The target is a HIT domain-containing protein from Entomoplasmatales: MLKKDCLFCQIINGEVPSSKVYENEYVYAFLDIFPNSDGHTLVIPKLHSDYFSDTEDLYLAEVAKASKLIANRIYDTLKPKGINYIINEKEEAFQQVFHYHMHVIPKYHRQEGYNFNINPNDDLTSLDEIKNKIAIK

The starting antibody Fv, with each chain numbered sequentially, is: VH: QVQLVQSGAEVKKPGASVKVSCKASGYTFTSYNIVWVRQAPGQGLEWMGDLQPYNGKTFYSENFKGRVTMTRDTSTSTVYMELSSLRSEDTAVYYCARPLYKRLGLKHWGQGTLVTVSS VL: DIQMTQSPSSLSASVGDRVTITCQASQDVPYALSWYQQKPGKAPKLLIYYLTTLEDGVPSRFSGSGSGQDYTLTISSLQPEDFATYYCLQGSPKSWTFGQGTKLEIK

Predicted structure:
Amino acid sequence: MLKKDCLFCQIINGEVPSSKVYENEYVYAFLDIFPNSDGHTLVIPKLHSDYFSDTEDLYLAEVAKASKLIANRIYDTLKPKGINYIINEKEEAFQQVFHYHMHVIPKYHRQEGYNFNINPNDDLTSLDEIKNKIAIK
Amino acid sequence: QVQLVQSGAEVKKPGASVKVSCKASGYTFTSYNIVWVRQAPGQGLEWMGDLQPYNGKTFYSENFKGRVTMTRDTSTSTVYMELSSLRSEDTAVYYCARPLYKRLGLKHWGQGTLVTVSS
Amino acid sequence: DIQMTQSPSSLSASVGDRVTITCQASQDVPYALSWYQQKPGKAPKLLIYYLTTLEDGVPSRFSGSGSGQDYTLTISSLQPEDFATYYCLQGSPKSWTFGQGTKLEIK
């Protein structure tokens, strides 16, 4: 189901232009217009869901398969040294468009393009306590 | 309801500095850039620079590089724009704004802060 | 940086007229163009982003089009409340660039 006020749904529906990289029955993939690196691609399900955690399993699998296909094409053509695959879920994790999307971000040099910061937290909960809360039986 | 509330009007002499604040509310402050734009009387809109609140990184317009400093305080969800070595042509309304997504468009605007540099 | 040339600088039209305002970029600006309306004494209001997408609450008489370096804002049937100054804005990875503005007067 496409959502009329979603920019990414409008891209899928052809109402708004994009630089399409790949499309099949389940997924649409296009270049990010503010790329972190050459070949920075967004891979999205055609069925609207706000988050990774809300997306139907079929569409999760199809996005993953399309991301792999696109990554191999990027390796063959653009020759990056590696690729980061990023999913941001909700605002605090830097999501700004609420239509699930996988970032495929080529990495050419370690200090260029996508970089992350690690801010250590000295007050972490014990592993046993966290395991007891989140383990799935 | 995203809101950007700016500090009040300022009157300055040539050579002084001005620091304008922009307090954000109604969204996760660190998730979106803040953009500063000014407008001299009877003139168009002019981009000054951006600030990324989560890491403090800035991008300045070449027209203001060396005179503008943008900072933030994440504990108060506030961004600051300081313009130094003021001249009479710096008399303008100064706006902060928040984009939709990166540099796609400026959806939310502060009310504006008039800075008058009297000669 | 990208230069944005907006035209005309001013124009007069009657209620009900179709009005076209253009912006020309100094280089290709894929999809990162937006349009704003500004009334005297107020902050600009976003009308259109991503070339053609209407912002919520913006009347359907406003439309955006264009490709490559040439972009157009169209008002299909002017209303009295459309008296304002209009700006295009281009976003790039490193910068923003406004057009010079178009003052629209309704007679």

All structures here are predicted, and every verdict on binding comes from a computed interface score rather than a measurement.

## Design 1: The heavy CDR3 and light position 31

Heavy K102Y+R103K+L104G with light Y31F ranks far worse than the starting antibody. Originally, heavy K102 forms a salt bridge with target D32 and joins heavy R103 and L104 around target F34, while light Y31 lies against target P17, S18 and I33. The variant cannot be placed reliably, so its contacts are unknown. Removing the leucine side chain could weaken the packing on target F34, but no mutation can be singled out.

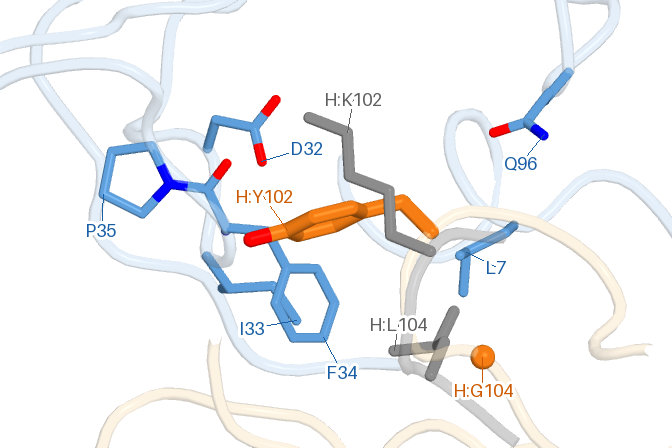
Heavy K102Y+L104G is laid onto the starting pose near target D32, I33 and F34, with old side chains gray, new ones orange and target residues blue. Here and below, any dashes link polar atoms that lie close in one sampled model; the text follows the consensus of the predictions, so the two can differ.

## Design 2: Heavy 103 and light 53

Heavy R103H with light T53V ranks better and becomes the current lead. The histidine packs against target F34, as the arginine did. In the light CDR2, valine gives up the threonine's hydrogen bond to target Q10 and rests on target V16, while light Y50 loses touch with target I11. A nonpolar partner for target V16 may explain the gain, although the two mutations are not tested separately.

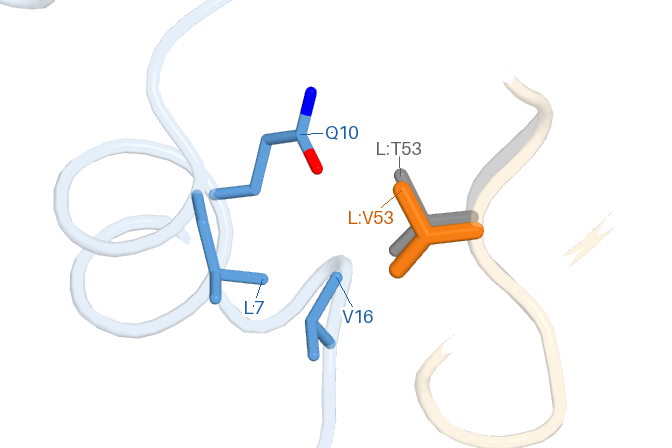
Light T53V is shown with target L7, Q10 and V16.

## Design 3: Mutations across four loops

Heavy T28Y+K102T with light Y31L+Y50M is far inferior by the score. In the current lead, heavy T28 meets target E91 and E92, and heavy K102 pairs with target D32. Light Y50 covers target L7, V16 and I33 and hydrogen-bonds to the backbone of target P17. No dependable pose emerges after the change. Leucine and methionine remain hydrophobic, but they lack the broad ring and hydroxyl of the light-chain tyrosines, which may be part of the cost.

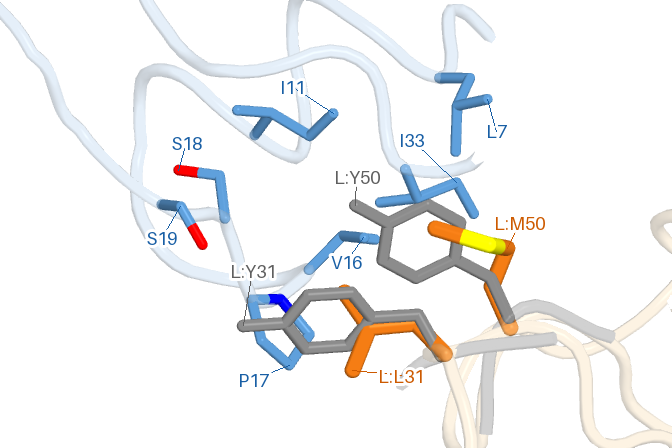
Light Y50M+Y31L is shown with target L7, V16, P17, S18 and I33.

## Design 4: A CDR1 tyrosine in each chain

Heavy Y32Q with light Y31R ranks far below the current lead. Heavy Y32 normally hydrogen-bonds to target E91 and lies against both that residue and target Q96. Light Y31 covers the uncharged target P17, S18 and I33. The model finds no convincing placement for the variant. Flexible polar side chains may be poor substitutes for these rings, though either mutation could be responsible.

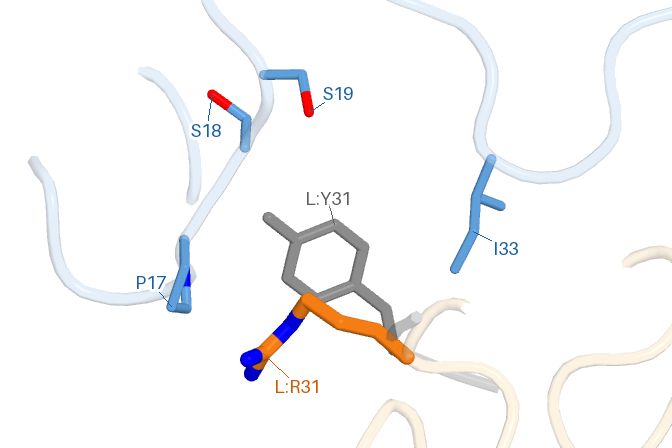
Light Y31R is shown beside target P17, S18, S19 and I33.

## Design 5: Methionine at heavy 101

Heavy Y101M ranks about level with the current lead, which stays in place. The tyrosine in this CDR3 position sits against target L7, Q96 and V97, whereas methionine only grazes them. Since the looser fit costs little, the ring itself appears dispensable when another sizeable nonpolar side chain replaces it.

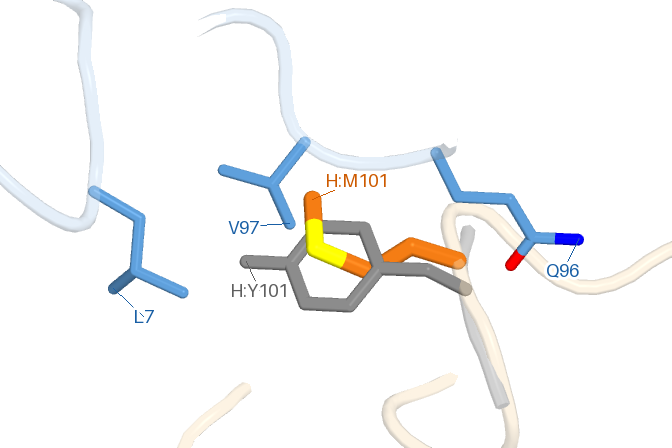
Heavy Y101M is shown with target L7, Q96 and V97.

## Design 6: Lysine at heavy 101

With heavy Y101K, the design ranks far worse. The tyrosine's packing on target L7, Q96 and V97 gives way to an uncertain pose. Lysine and methionine are both long and flexible, so the contrast points to charge. Placing an ammonium group beside leucine and valine would mean shedding water without gaining an acidic partner.

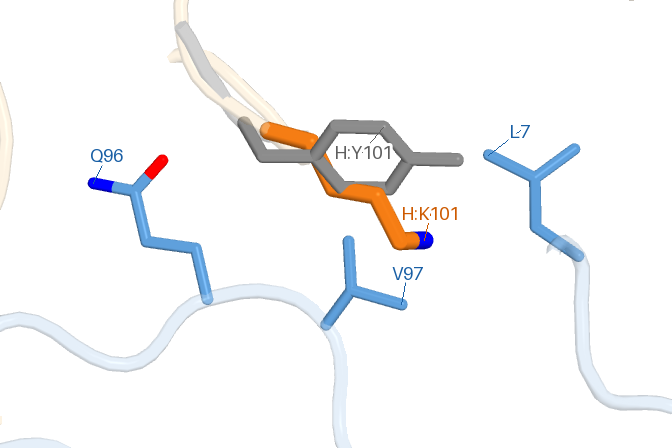
Heavy Y101K is shown with target L7, Q96 and V97.

## Design 7: Heavy 32 and light 50

By the score, heavy Y32V with light Y50S is far inferior, and its placement is unresolved. Valine cannot reproduce heavy Y32's hydrogen bond to target E91. Serine keeps a hydroxyl but is probably too short to span the target L7, V16 and I33 patch that light Y50 covers. The pair does not reveal which loss matters more.

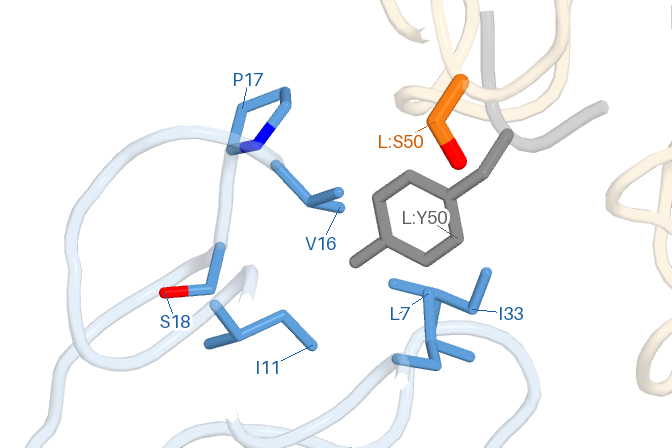
Light Y50S is shown with target L7, V16, P17 and I33.

## Design 8: Both CDR3 loops

Heavy Y101S with light G91F also ranks far worse, with no trustworthy pose. Serine removes most of the side chain that faced target L7, Q96 and V97. Phenylalanine adds a large ring where light G91 only brushed target F34. A gap at the first site or crowding at the second could account for the result.

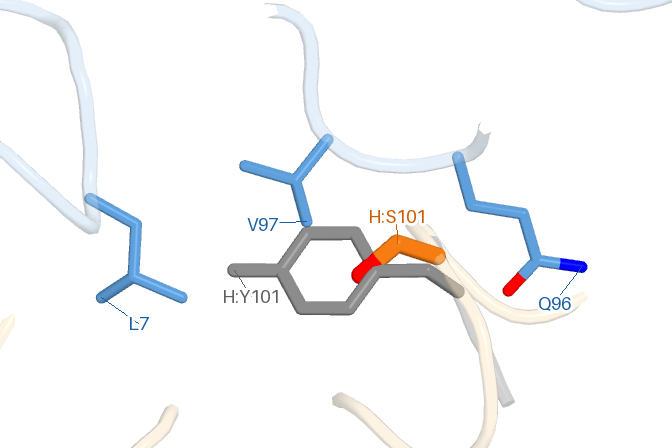
Heavy Y101S is shown near target L7, Q96 and V97.

## Design 9: The light CDR2

Light Y50M+V53L falls far behind the current lead in the ranking. Both original residues touch target V16, and light Y50 also bonds to the target P17 backbone. The variant has no reliable pose to compare. Because both replacements are nonpolar, hydrophobicity alone seems insufficient here, and shape or the tyrosine's hydrogen bond probably matters too.

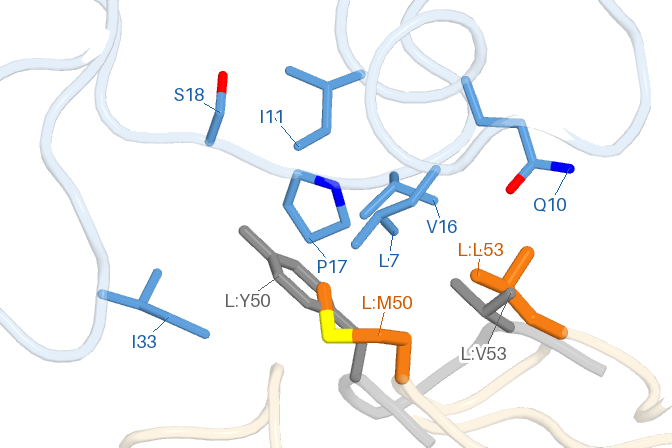
Light Y50M+V53L is shown with target L7, Q10, V16, P17 and I33.

## Design 10: Serine at light 91

Light G91S is superior by the score and joins heavy R103H and light T53V in the current lead. Like glycine, serine makes only glancing contact with target F34, so the contacts do not explain the gain. Serine allows less backbone freedom and might steady the light CDR3.

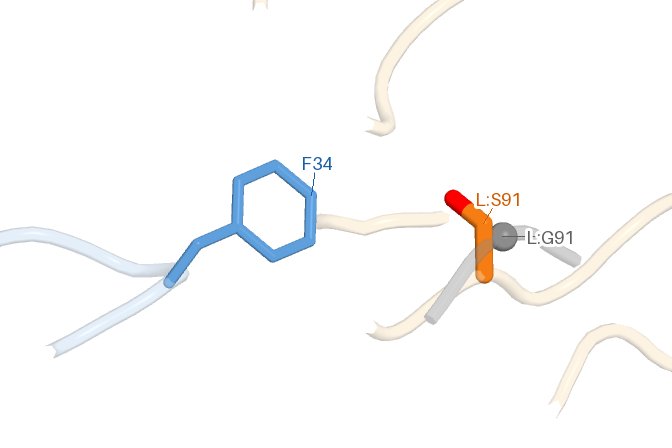
Light G91S is shown beside target F34.

## Design 11: Asparagine at heavy 28

Heavy T28N ranks worse than the current lead. In the heavy CDR1, threonine packs against and hydrogen-bonds to target E91 and E92, using its backbone as well as its side chain. Asparagine retains only a hydrogen bond to target E92. Light Y31 gains a bond to target S19, but this apparently does not compensate. The compact threonine seems to fit the acidic pair more closely.

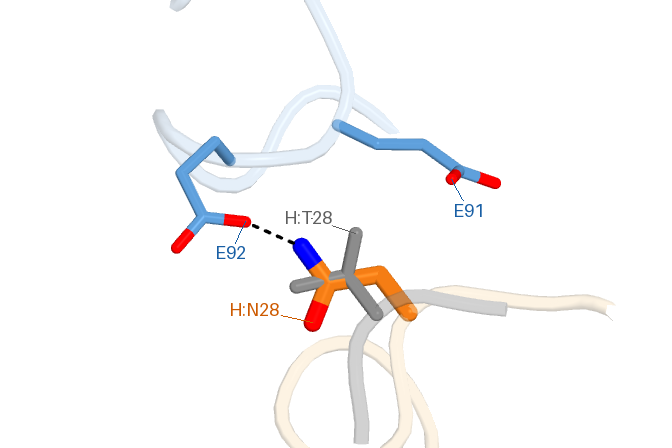
Heavy T28N is shown with target E91 and E92.

## Design 12: Heavy 31 and 104, light 32 and 50

The combination of heavy S31F+L104E and light A32L+Y50V ranks far worse and cannot be positioned with confidence. Heavy S31 had bonded to target Q96 and the target E91 backbone. Heavy L104 had rested on target I33 and F34, and light A32 on target F34. The variant enlarges two small residues, puts a charge against a hydrophobic surface and removes the light Y50 ring. Any of these could be costly.

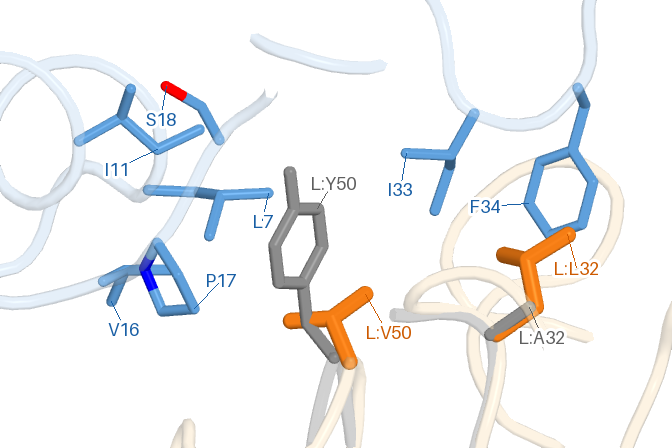
Light Y50V+A32L is laid onto the earlier design's pose near target V16, P17, I33 and F34.

## Design 13: Heavy 57, 102 and 103, light 52

Heavy K57N+K102Y+H103R with light T52V ranks better, and all four mutations pass into the current lead. Heavy 57 has no consistent target contact before or after. Heavy Y102 keeps the lysine's packing on target F34 and its backbone hydrogen bond to target Q96. The earlier salt bridge to target D32 was already absent from the preceding lead. The restored heavy R103 still lies against target F34.

Light V52 settles onto target V16, which threonine only skimmed, while heavy T28 loses its bond to target E92. Extra nonpolar packing is a plausible benefit, but the credit cannot be divided. Heavy K102Y also appeared in design 1, so that result does not rule out tyrosine here.

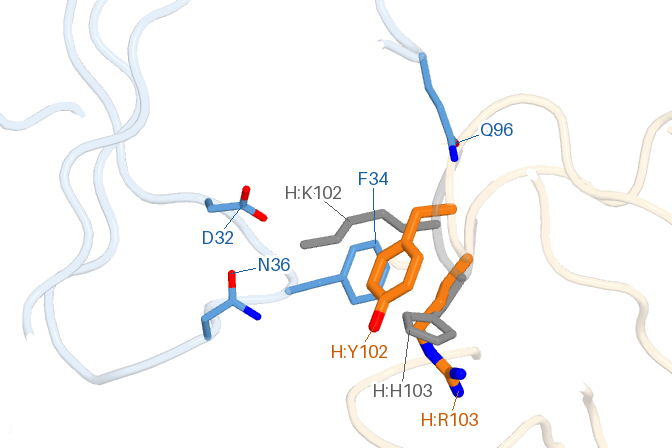
Heavy K102Y+H103R is shown with target D32, F34, N36 and Q96.

## Design 14: The heavy CDR1 and CDR3

Heavy Y27L+S31G+Y101K+R103E is far inferior to the current lead by the score. Heavy 27 makes no steady target contact in either form, and heavy E103 still packs on target F34. Heavy G31 loses the serine's hydrogen bonds to target E91 and Q96. Heavy K101 loses the packing on target L7 and V97 and only grazes target Q96, consistent with its poor showing alone. New contacts from heavy Y102 to target I33 and from light P93 to target F34 do not make up the difference.

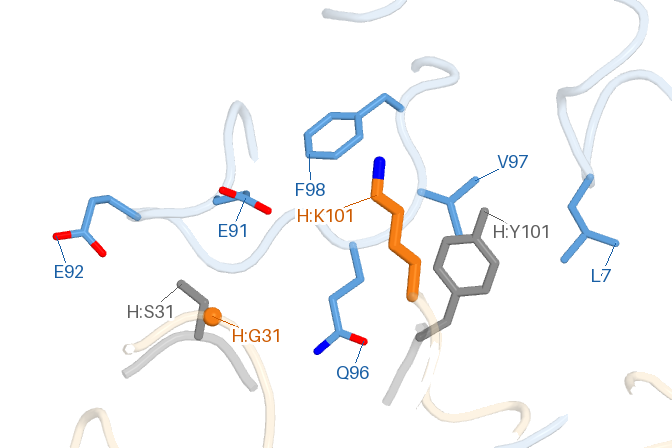
Heavy Y101K+S31G is shown with target L7, E91, Q96 and V97.

## The resulting antibody

Design 13 is the best overall. It carries heavy K57N+K102Y and light T52V+T53V+G91S, with heavy 103 back to its original arginine. It ranks far better than the start, although its predicted interface is only moderately confident.

Its sequences are: VH: QVQLVQSGAEVKKPGASVKVSCKASGYTFTSYNIVWVRQAPGQGLEWMGDLQPYNGNTFYSENFKGRVTMTRDTSTSTVYMELSSLRSEDTAVYYCARPLYYRLGLKHWGQGTLVTVSS VL: DIQMTQSPSSLSASVGDRVTITCQASQDVPYALSWYQQKPGKAPKLLIYYLVVLEDGVPSRFSGSGSGQDYTLTISSLQPEDFATYYCLQSSPKSWTFGQGTKLEIK

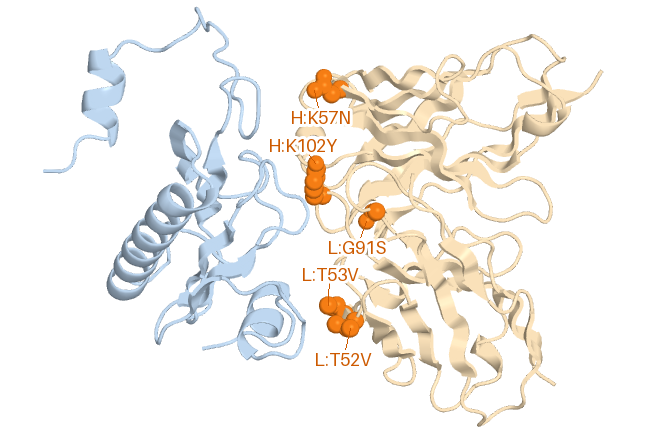
The whole final complex shows the target in pale blue, the binder in pale orange and side chains that differ from the start as orange spheres.

## What the predictions favor

The predictions favor nonpolar cover for target L7, V16, P17, I33 and F34. Light Y31 and Y50 supply broad rings, with valines at light 52 and 53 meeting target V16. Heavy Y102, R103 and L104 and the small light A32 surround target F34, without needing a salt bridge to target D32. Nearby, light 91 prefers serine to glycine.

At target E91, E92 and Q96, the favored partners are the hydrogen-bonding heavy T28, S31 and Y32, while heavy Y54 packs on target F94. Heavy 101 suits a sizeable uncharged side chain, either tyrosine or methionine, facing target L7 and V97.

The clearest mutations to avoid are heavy Y101K and, less severely, heavy T28N. Every design that replaces heavy Y32, light Y31 or light Y50 also ranks far worse. Those tyrosines are only ever changed alongside other residues, so keeping them is prudent even though their individual contributions remain uncertain.